Nanobody designs against a Mycobacteriaceae Clp R domain-containing protein

Target sequence: MMVAGAPLPRGDMSTAQLARALGTLDESAKAAVTAAHYEAYRYGSGFLGSVHLLLGLLADTGEPMTSSLTRNGAAPEIIRSHFEQVYGAQSHDPPHVMHLPYNLHAKAILINAANCSCGCGTSHTGTDDLWRALADAVGSVATRVLAELGQLGHVHRGLPERAKGCRPSQR

Starting nanobody (numbered sequentially like the target, not by an antibody scheme): EVQLVESGGGLVQAGGSLGLSCSASGLTSRFNVLGWYRQAPGKQREFVARINNLRIANYADTVKGRFTISRDNAKNTVYLQMNSLKPEDTAVYYCSSQDENFEQYWGQGTLVTVSS

Folding the sequences together gives this model.
């Protein structure tokens, strides 16, 4: 494919951008996305969305942001309980993991995280990049859950400053 | 506006069968989870069954093996086949839809009465 020689159509760019974003995840970020798939099946969603990415990131209790949230009164079980109670989400033991479509918020989070890592002098996307993109996903269930628990500002303050060129694609 | 219209409720003898359907209109997302809840007199509304856009279903333990949920994605219609009905299945059955932002919508309900 001659990407440098021809512009991709907008639909193809979004698909190509997602594939690239998934390909640049480091091991910790891959684990978070894998956990997010399990969370989507657990709640019977049929898609991977922002809240599943949030819960997937929280699966590693030793991760710096997860530890920071715990110290700030929002341990993973608090966040999960809030999501279940406020959004009427019922968990079930999932029967099997299959490929899930990503909704618009999840795609944007992954693509923006990858764009930021490229501009910040790294060749792969880490959990810090995922947290930053997730916290910037205005209107998503993930940012609503964090805001409802008073944690969204805390997440923003706990992230390294963006390097020039790490700004998410805006529309 | 999301609208959910149930049909198929009625009176049935214990051990019998009944099929419910629900037509959903105004759905703007392909990621809707369609489902059924029920509320017996004097009790809280409880989950019965749900089916997502990939046709993966989940059931309450109290109805597993007796009830089957299915959906027609082209018509945005969800069905609940209820077999081996018991008097304790008597309730108002509500169709539900939950979108990808977890916003929940409800129908008006249809009464199912199971007599002994």
């Amino acid at each position: 494919m001659m990407v440098a020689g021809a512009p991709l159509p907008r639909g193809d760019m979004s698909t190509a951008q997602l594939a690239r974003a998934l390909g640049t995840l480091d091991e910790s970020a891959k684990a978070a996305v894998t956990a997010a798939h399990y969370e989507a099946y657990r709640y019977g969603s049929g898609f991977l969305g922002s809240v599943h990415l949030l819960l997937g990131l929280l699966a590693d209790t030793g991760e710096p942001m997860t530890s920071s949230l715990t110290r700030n009164g929002a341990a993973p079980e608090i966040i999960r309980s809030h999501f279940e109670q406020v959004y009427g989400a019922q968990s079930h033991d999932p029967p099997h993991v299959m490929h899930l479509p990503y909704n618009l918020h999840a795609k944007a989070i992954l693509i923006n995280a990858a764009n930021c890592s490229c501009g910040c002098g790294t060749s792969h996307t880490g959990t810090d990049d995922l947290w930053r993109a997730l916290a910037d996903a205005v209107g998503s269930v993930a940012t609503r859950v964090l805001a409802e628990l008073g944690q969204l500002g805390h997440v923003h303050r706990g992230l390294p400053e963006r390097a020039k060129g790490c700004r998410p694609s805006q529309r | 506006e999301v609208q959910l219209v149930e049909s198929g409720g009625g009176l049935v003898q214990a051990g019998g069968s009944l099929g419910l359907s629900c037509s959903a209109s105004g759905l703007t997302s392909r990621f809707n989870v369609l489902g059924w809840y029920r509320q017996a007199p004097g009790k809280q509304r409880e989950f019965v069954a749900r089916i997502n856009n990939l046709r993966i279903a989940n059931y309450a333990d109290t109805v597993k093996g007796r009830f089957t949920i299915s959906r027609d994605n082209a018509k945005n219609t969800v069905y609940l086949q209820m077999n081996s009905l018991k008097p304790e299945d008597t309730a108002v059955y509500y169709c539900s839809s939950q979108d990808e932002n977890f916003e929940q919508y409800w129908g008006q309900g249809t009464l199912v009465t199971v007599s002994s």

All structures and binding outcomes here are computed, and none has been measured.

Design 1 makes the CDR3 edits Q98H and F102W, for a predicted gain over the starting nanobody. Phe102 lies against target Val51, Phe83, Tyr87 and Ala89. The larger tryptophan keeps all but Val51 and adds Tyr43 and Val141. His98 loses the hydrogen bond from Gln98 to the backbone of target Tyr87. Better filling of a hydrophobic pocket probably explains the gain, though neither edit is tested alone. This design becomes the template for further edits.

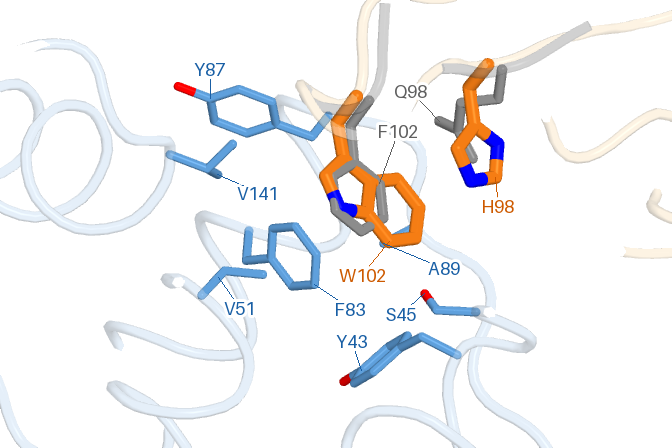
F102W and Q98H near target Tyr43, Phe83, Tyr87 and Val141, with old side chains gray, new ones orange and target residues blue. The close-ups each come from a single predicted structure, whose polar contacts are dashed; the text counts only contacts that most of the models share.

Design 2 carries F31S and N58L, and the result is a large predicted loss. In the template, CDR1 Phe31 rests against target Phe47, Pro101 and Asn103, while CDR2 Asn58 meets target His92. The variant cannot be placed reliably on the target. Serine is too small to cover what the ring covers, a plausible cause, though Leu58 may contribute.

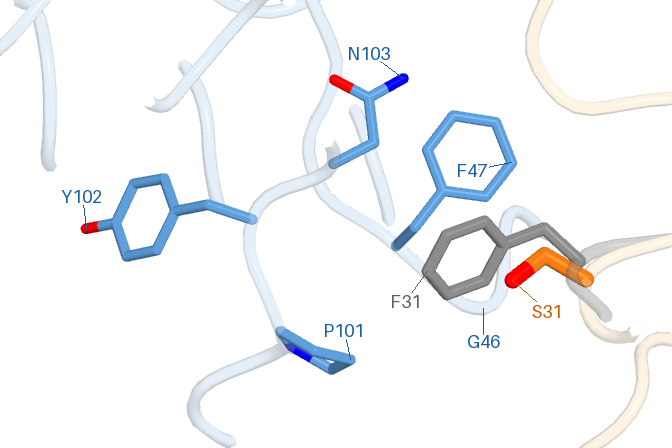
F31S beside target Phe47, Pro101 and Asn103.

In design 3, R30K, R50W and Y59S are predicted to be very harmful. CDR2 Arg50 hydrogen bonds to target His92 and the backbone of Arg42, Tyr43 and Gln90. Trp50 touches target Gly44 and His92 but makes none of those bonds, and Ser59 drops the backbone bond from Tyr59 to His92. Binder position 30 makes no lasting contact either way. A rigid indole may fit this polar stretch poorly.

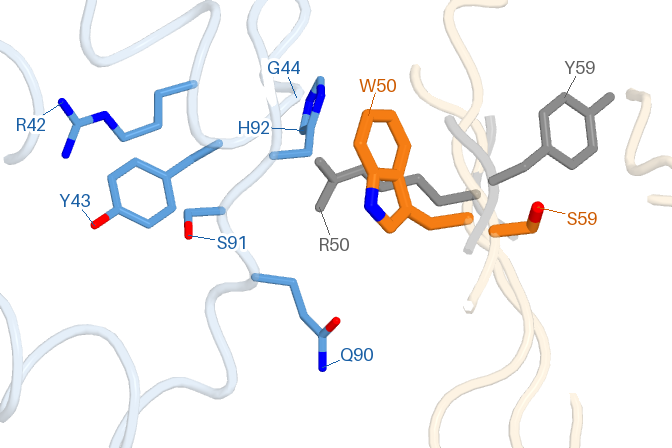
R50W and Y59S near target Tyr43, Gly44, Gln90 and His92.

Design 4 introduces N53G and L54G in CDR2, with a large predicted loss. Asn53 and Leu54 both lie against target Gly46, and Asn53 hydrogen bonds to its backbone. The glycines keep none of this, and a new contact between binder Val33 and target Ser45 does not compensate. Paired glycines probably also make the binder loop more flexible and costlier to order.

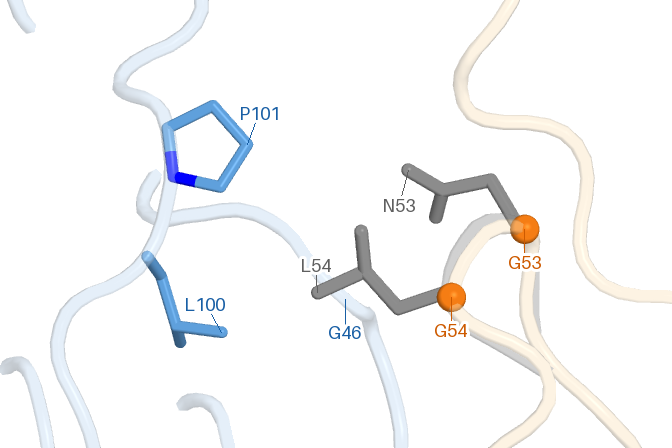
N53G and L54G near target Gly46, Leu100 and Pro101.

Design 5 pairs R50W with N52T and is predicted to be very harmful. Its position on the target is uncertain, so new contacts cannot be read. Besides the Arg50 bonds, it puts at risk those of Asn52, which bonds to the backbone of target Gly44 and lies along Ser45 and Gly46. The shorter, branched threonine may not reach as asparagine does.

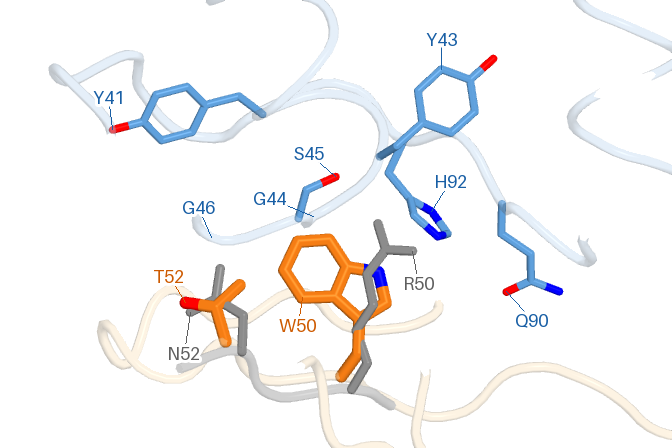
R50W and N52T near target Gly44, Ser45, Gly46 and His92.

For design 6, R50I and W102I bring a large predicted loss. No dependable binding arrangement emerges. Isoleucine cannot make the side-chain hydrogen bonds of Arg50, and although hydrophobic, it offers much less surface than Trp102 to target Phe83, Tyr87 and Val141. The pocket may need a broad ring, but the edits cannot be judged separately.

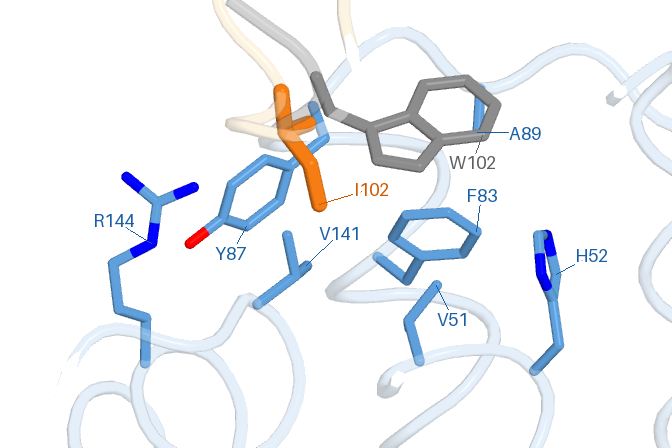
W102I laid onto the template's pose, near target Val51, Phe83, Tyr87 and Val141.

Design 7, with F31Y and L54Y, is predicted to be harmful. Tyr31 keeps the partners of Phe31, and Tyr54 adds target Pro101 to its Gly46 contact. Binder Asn52 gains a bond to the backbone of target Ser45. However, binder Asn53 loses its hold on Gly46, and binder Glu100 leaves target Asn103. The extra bulk may displace neighbors that already fit well.

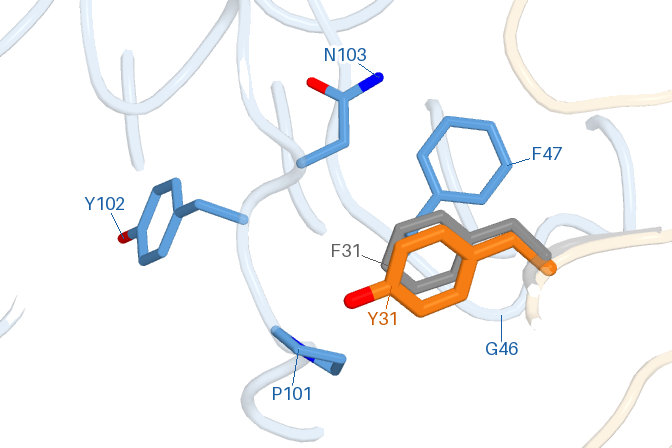
F31Y beside target Phe47, Pro101 and Asn103.

Design 8 combines R50A and Y59W, giving a large predicted loss. Neither new residue holds a steady contact, and the nanobody shifts on the target. Gone are the Arg50 bonds and the backbone bond from Tyr59 to target His92. Alanine may leave too much empty space, or Trp59 may disturb the end of CDR2.

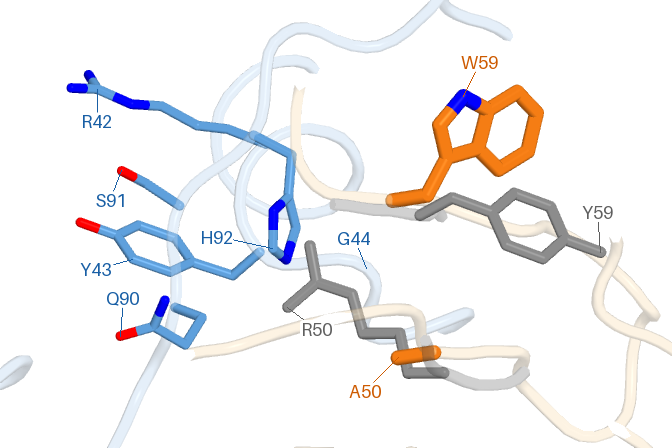
R50A and Y59W near target Tyr43, Gln90 and His92.

Design 9 has F31S, N53L and N58T, which together are predicted to be very harmful. The model cannot settle on a placement. The Phe31 ring is again removed from target Phe47 and Pro101, leucine replaces a polar side chain at target Gly46, and the binder's contact with target His92 at position 58 is put at risk. Sharing F31S with design 2 casts suspicion on that edit without isolating it.

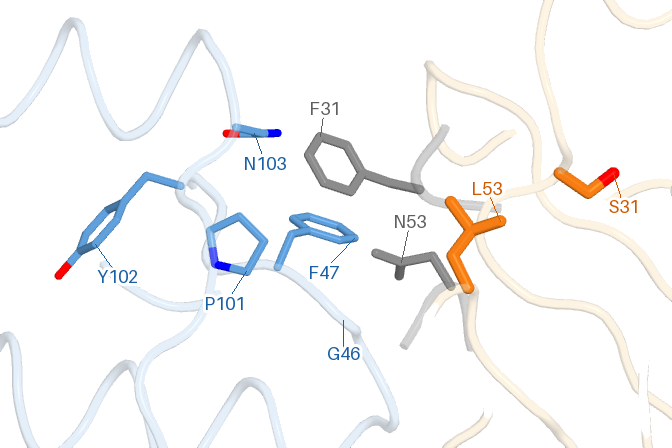
F31S and N53L laid onto the template's pose, near target Gly46, Phe47 and Pro101.

In design 10 the edits are W102E and Q104R, and the predicted loss is large. Again the complex is too uncertain to interpret. Gln104 only grazes target Tyr87 and Gly88, whereas Trp102 fills the hydrophobic pocket. Burying a carboxylate there would mean stripping away its water with little in return, so W102E is the likelier cause.

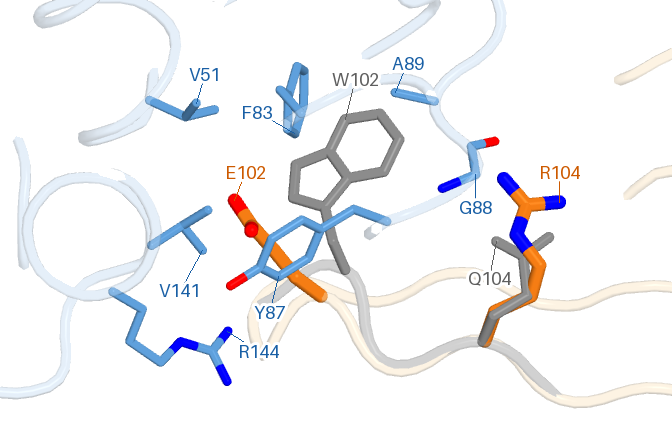
W102E and Q104R laid onto the template's pose, near target Phe83, Tyr87, Gly88 and Val141.

Design 11 makes R50Y and N101T, a combination predicted to be very harmful. The nanobody moves, taking Tyr50 to target Tyr38, Glu39 and Ala59, with a hydrogen bond to Glu39. Thr101 only brushes target His99, whereas the Asn101 backbone bonds to target Arg144. Binder Asn52 also loses its packing against target Ser45 and Gly46. Disturbing CDR2 and CDR3 together seems to dislodge the original arrangement.

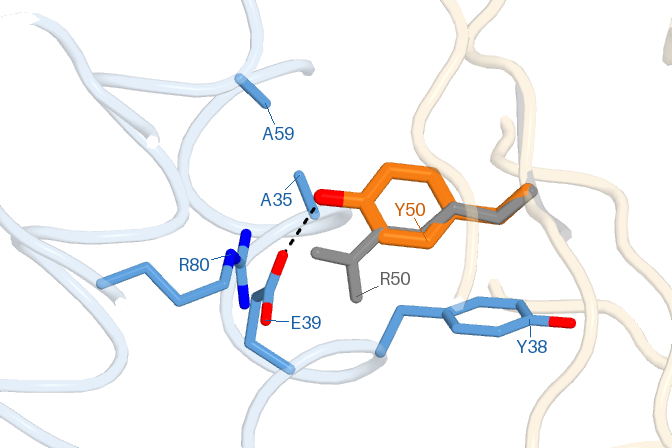
R50Y, with the old binder laid onto the new pose, near target Tyr38, Glu39 and Ala59.

Design 12 applies R30S, E100D and Q104R and yields a predicted gain. Asp100 keeps the contacts of Glu100 with target Phe47 and Asn103 and adds a hydrogen bond to Asn103. The long Arg104 reaches the backbone of target Gly88 and bonds to it. Ser30, like Arg30, makes no steady contact. Binder Phe47, Arg50 and Tyr59 lose interactions with target His92, but the new CDR3 bonds apparently outweigh that. This design is now the template.

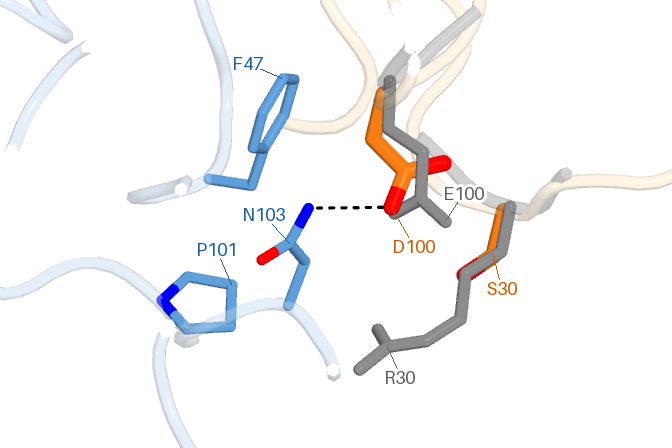
E100D and R30S, shown with target Phe47, Pro101 and Asn103.

Design 13, carrying R50Y and Y59H, is predicted to be harmful. Tyr50 this time stays at the site, bonding to target His92 and the backbone of Gly44 and Gln90, while His59 gives up the faint contact of Tyr59 with His92. New bonds also form from binder Tyr37, Asp100 and Arg104. Yet binder Asn53 releases target Gly46 and binder Asn52 leaves target Ser45, suggesting that a close fit along this loop matters more than extra bonds elsewhere.

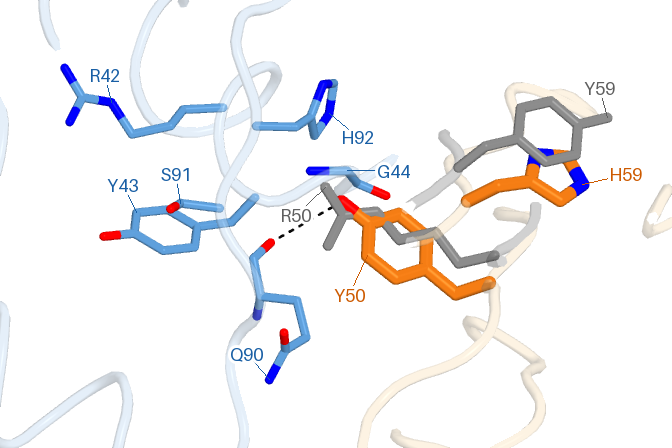
R50Y and Y59H near target Gly44, Gln90 and His92.

Design 14 enlarges CDR2 with N53Q and L54W, at a predicted loss. Gln53 preserves the Asn53 contacts with target Gly46, and Trp54 adds a bond to that backbone and reaches target Pro101. Binder Asn52 loses target Ser45, and binder Ile56 loses target Tyr41. With other contacts gained as well, the balance does not clearly explain the result, though an aromatic at binder position 54 also accompanied the loss in design 7.

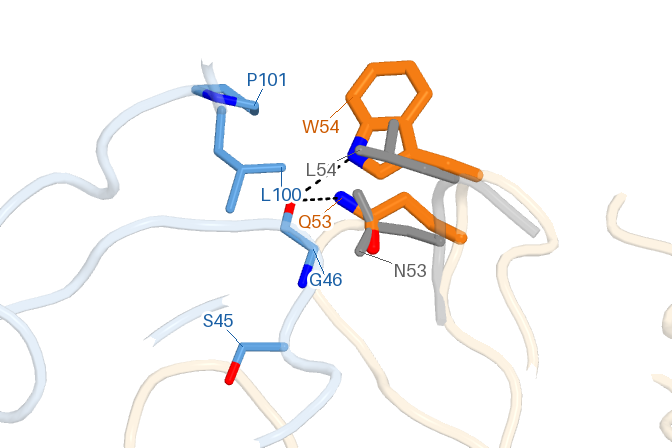
N53Q and L54W near target Ser45, Gly46 and Pro101.

In design 15, V33L and R50T are predicted to be helpful. Thr50 gives up the Arg50 backbone bonds and only skims target His92. CDR1 Leu33 lightly touches target Tyr43 and Gly44, where Val33 brushed Gly44 and Ser45. The additions lie elsewhere: framework Phe47 regains target His92, binder His98 bonds to the backbone of target Tyr87, and the Asp100 backbone bonds to target Asn103. The pair may let the surfaces settle together better. Arg50 is thus replaceable in this setting, and its lost bonds may not explain the earlier losses. Both edits enter the template.

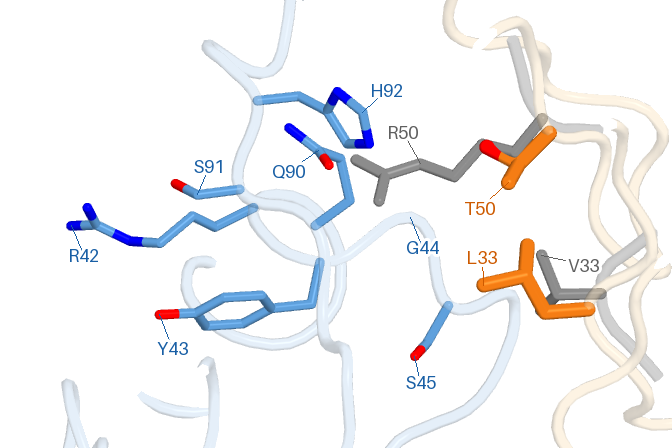
R50T and V33L near target Tyr43, Gly44, Ser45 and His92.

Design 16 makes N101Y and R104K, with a large predicted loss. In the template, Asn101 hydrogen bonds to target His105 and the backbone of Gly139 and Val141. Tyr101 retains only contact with His105 and its own backbone bond to target Arg144. Lys104 loses the bond to target Gly88, and binder Trp102 leaves target Val51. A ring probably cannot substitute for the compact amide, although lysine may share the blame.

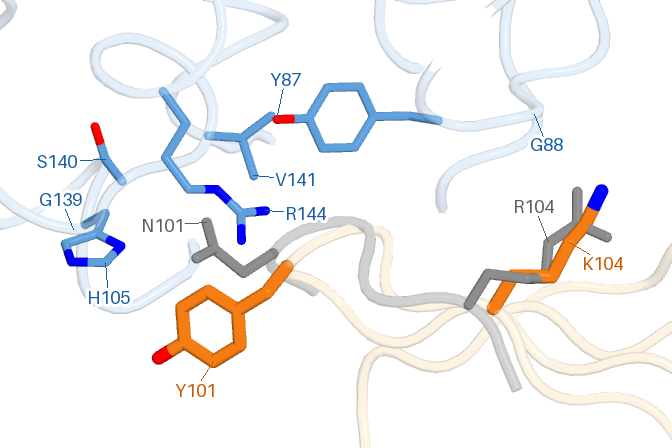
N101Y and R104K near target Gly88, His105, Gly139, Val141 and Arg144.

The best overall is design 15, a large predicted gain over the start with a confidently modelled interface. It carries R30S, V33L, R50T, Q98H, E100D, F102W and Q104R.

Final sequence: EVQLVESGGGLVQAGGSLGLSCSASGLTSSFNLLGWYRQAPGKQREFVATINNLRIANYADTVKGRFTISRDNAKNTVYLQMNSLKPEDTAVYYCSSHDDNWERYWGQGTLVTVSS

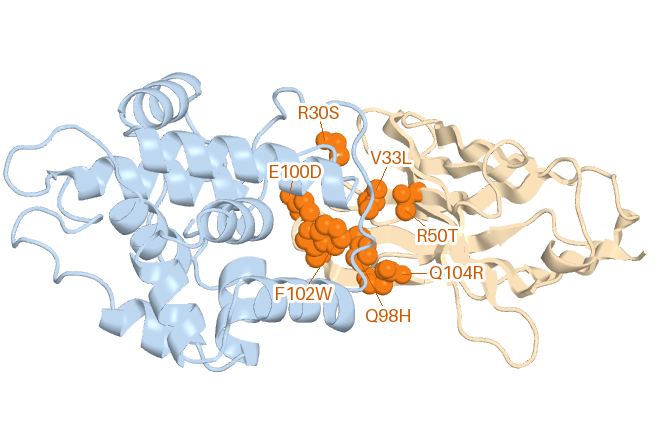
The whole final complex, with the target pale blue, the binder pale orange and side chains that differ from the start as orange spheres.

For this target, the predictions favor a large aromatic at binder position 102, filling the pocket of target Tyr43, Val51, Phe83, Tyr87, Ala89 and Val141. Around it they favor polar CDR3 residues: Asp100 for target Asn103, Asn101 for His105 and the nearby backbone, Glu103 for a salt bridge with Arg144, and His98 and Arg104 for the backbone of Tyr87 and Gly88. Binder Phe31 covers target Phe47 and Pro101, while binder Asn52, Asn53 and Leu54 follow the target's Gly44 to Gly46 loop. Binder Phe47 and Asn58 meet target His92, and threonine suits position 50 when paired with Leu33.

Since every design combines edits, the cautions are inferences. The predictions disfavor a smaller aliphatic or charged residue at binder position 102, serine at 31, aromatics at 50 or 54, glycines at 53 and 54, and replacing Asn101. Added contacts tend not to pay when they loosen the binder's fit along target Gly44 to Gly46.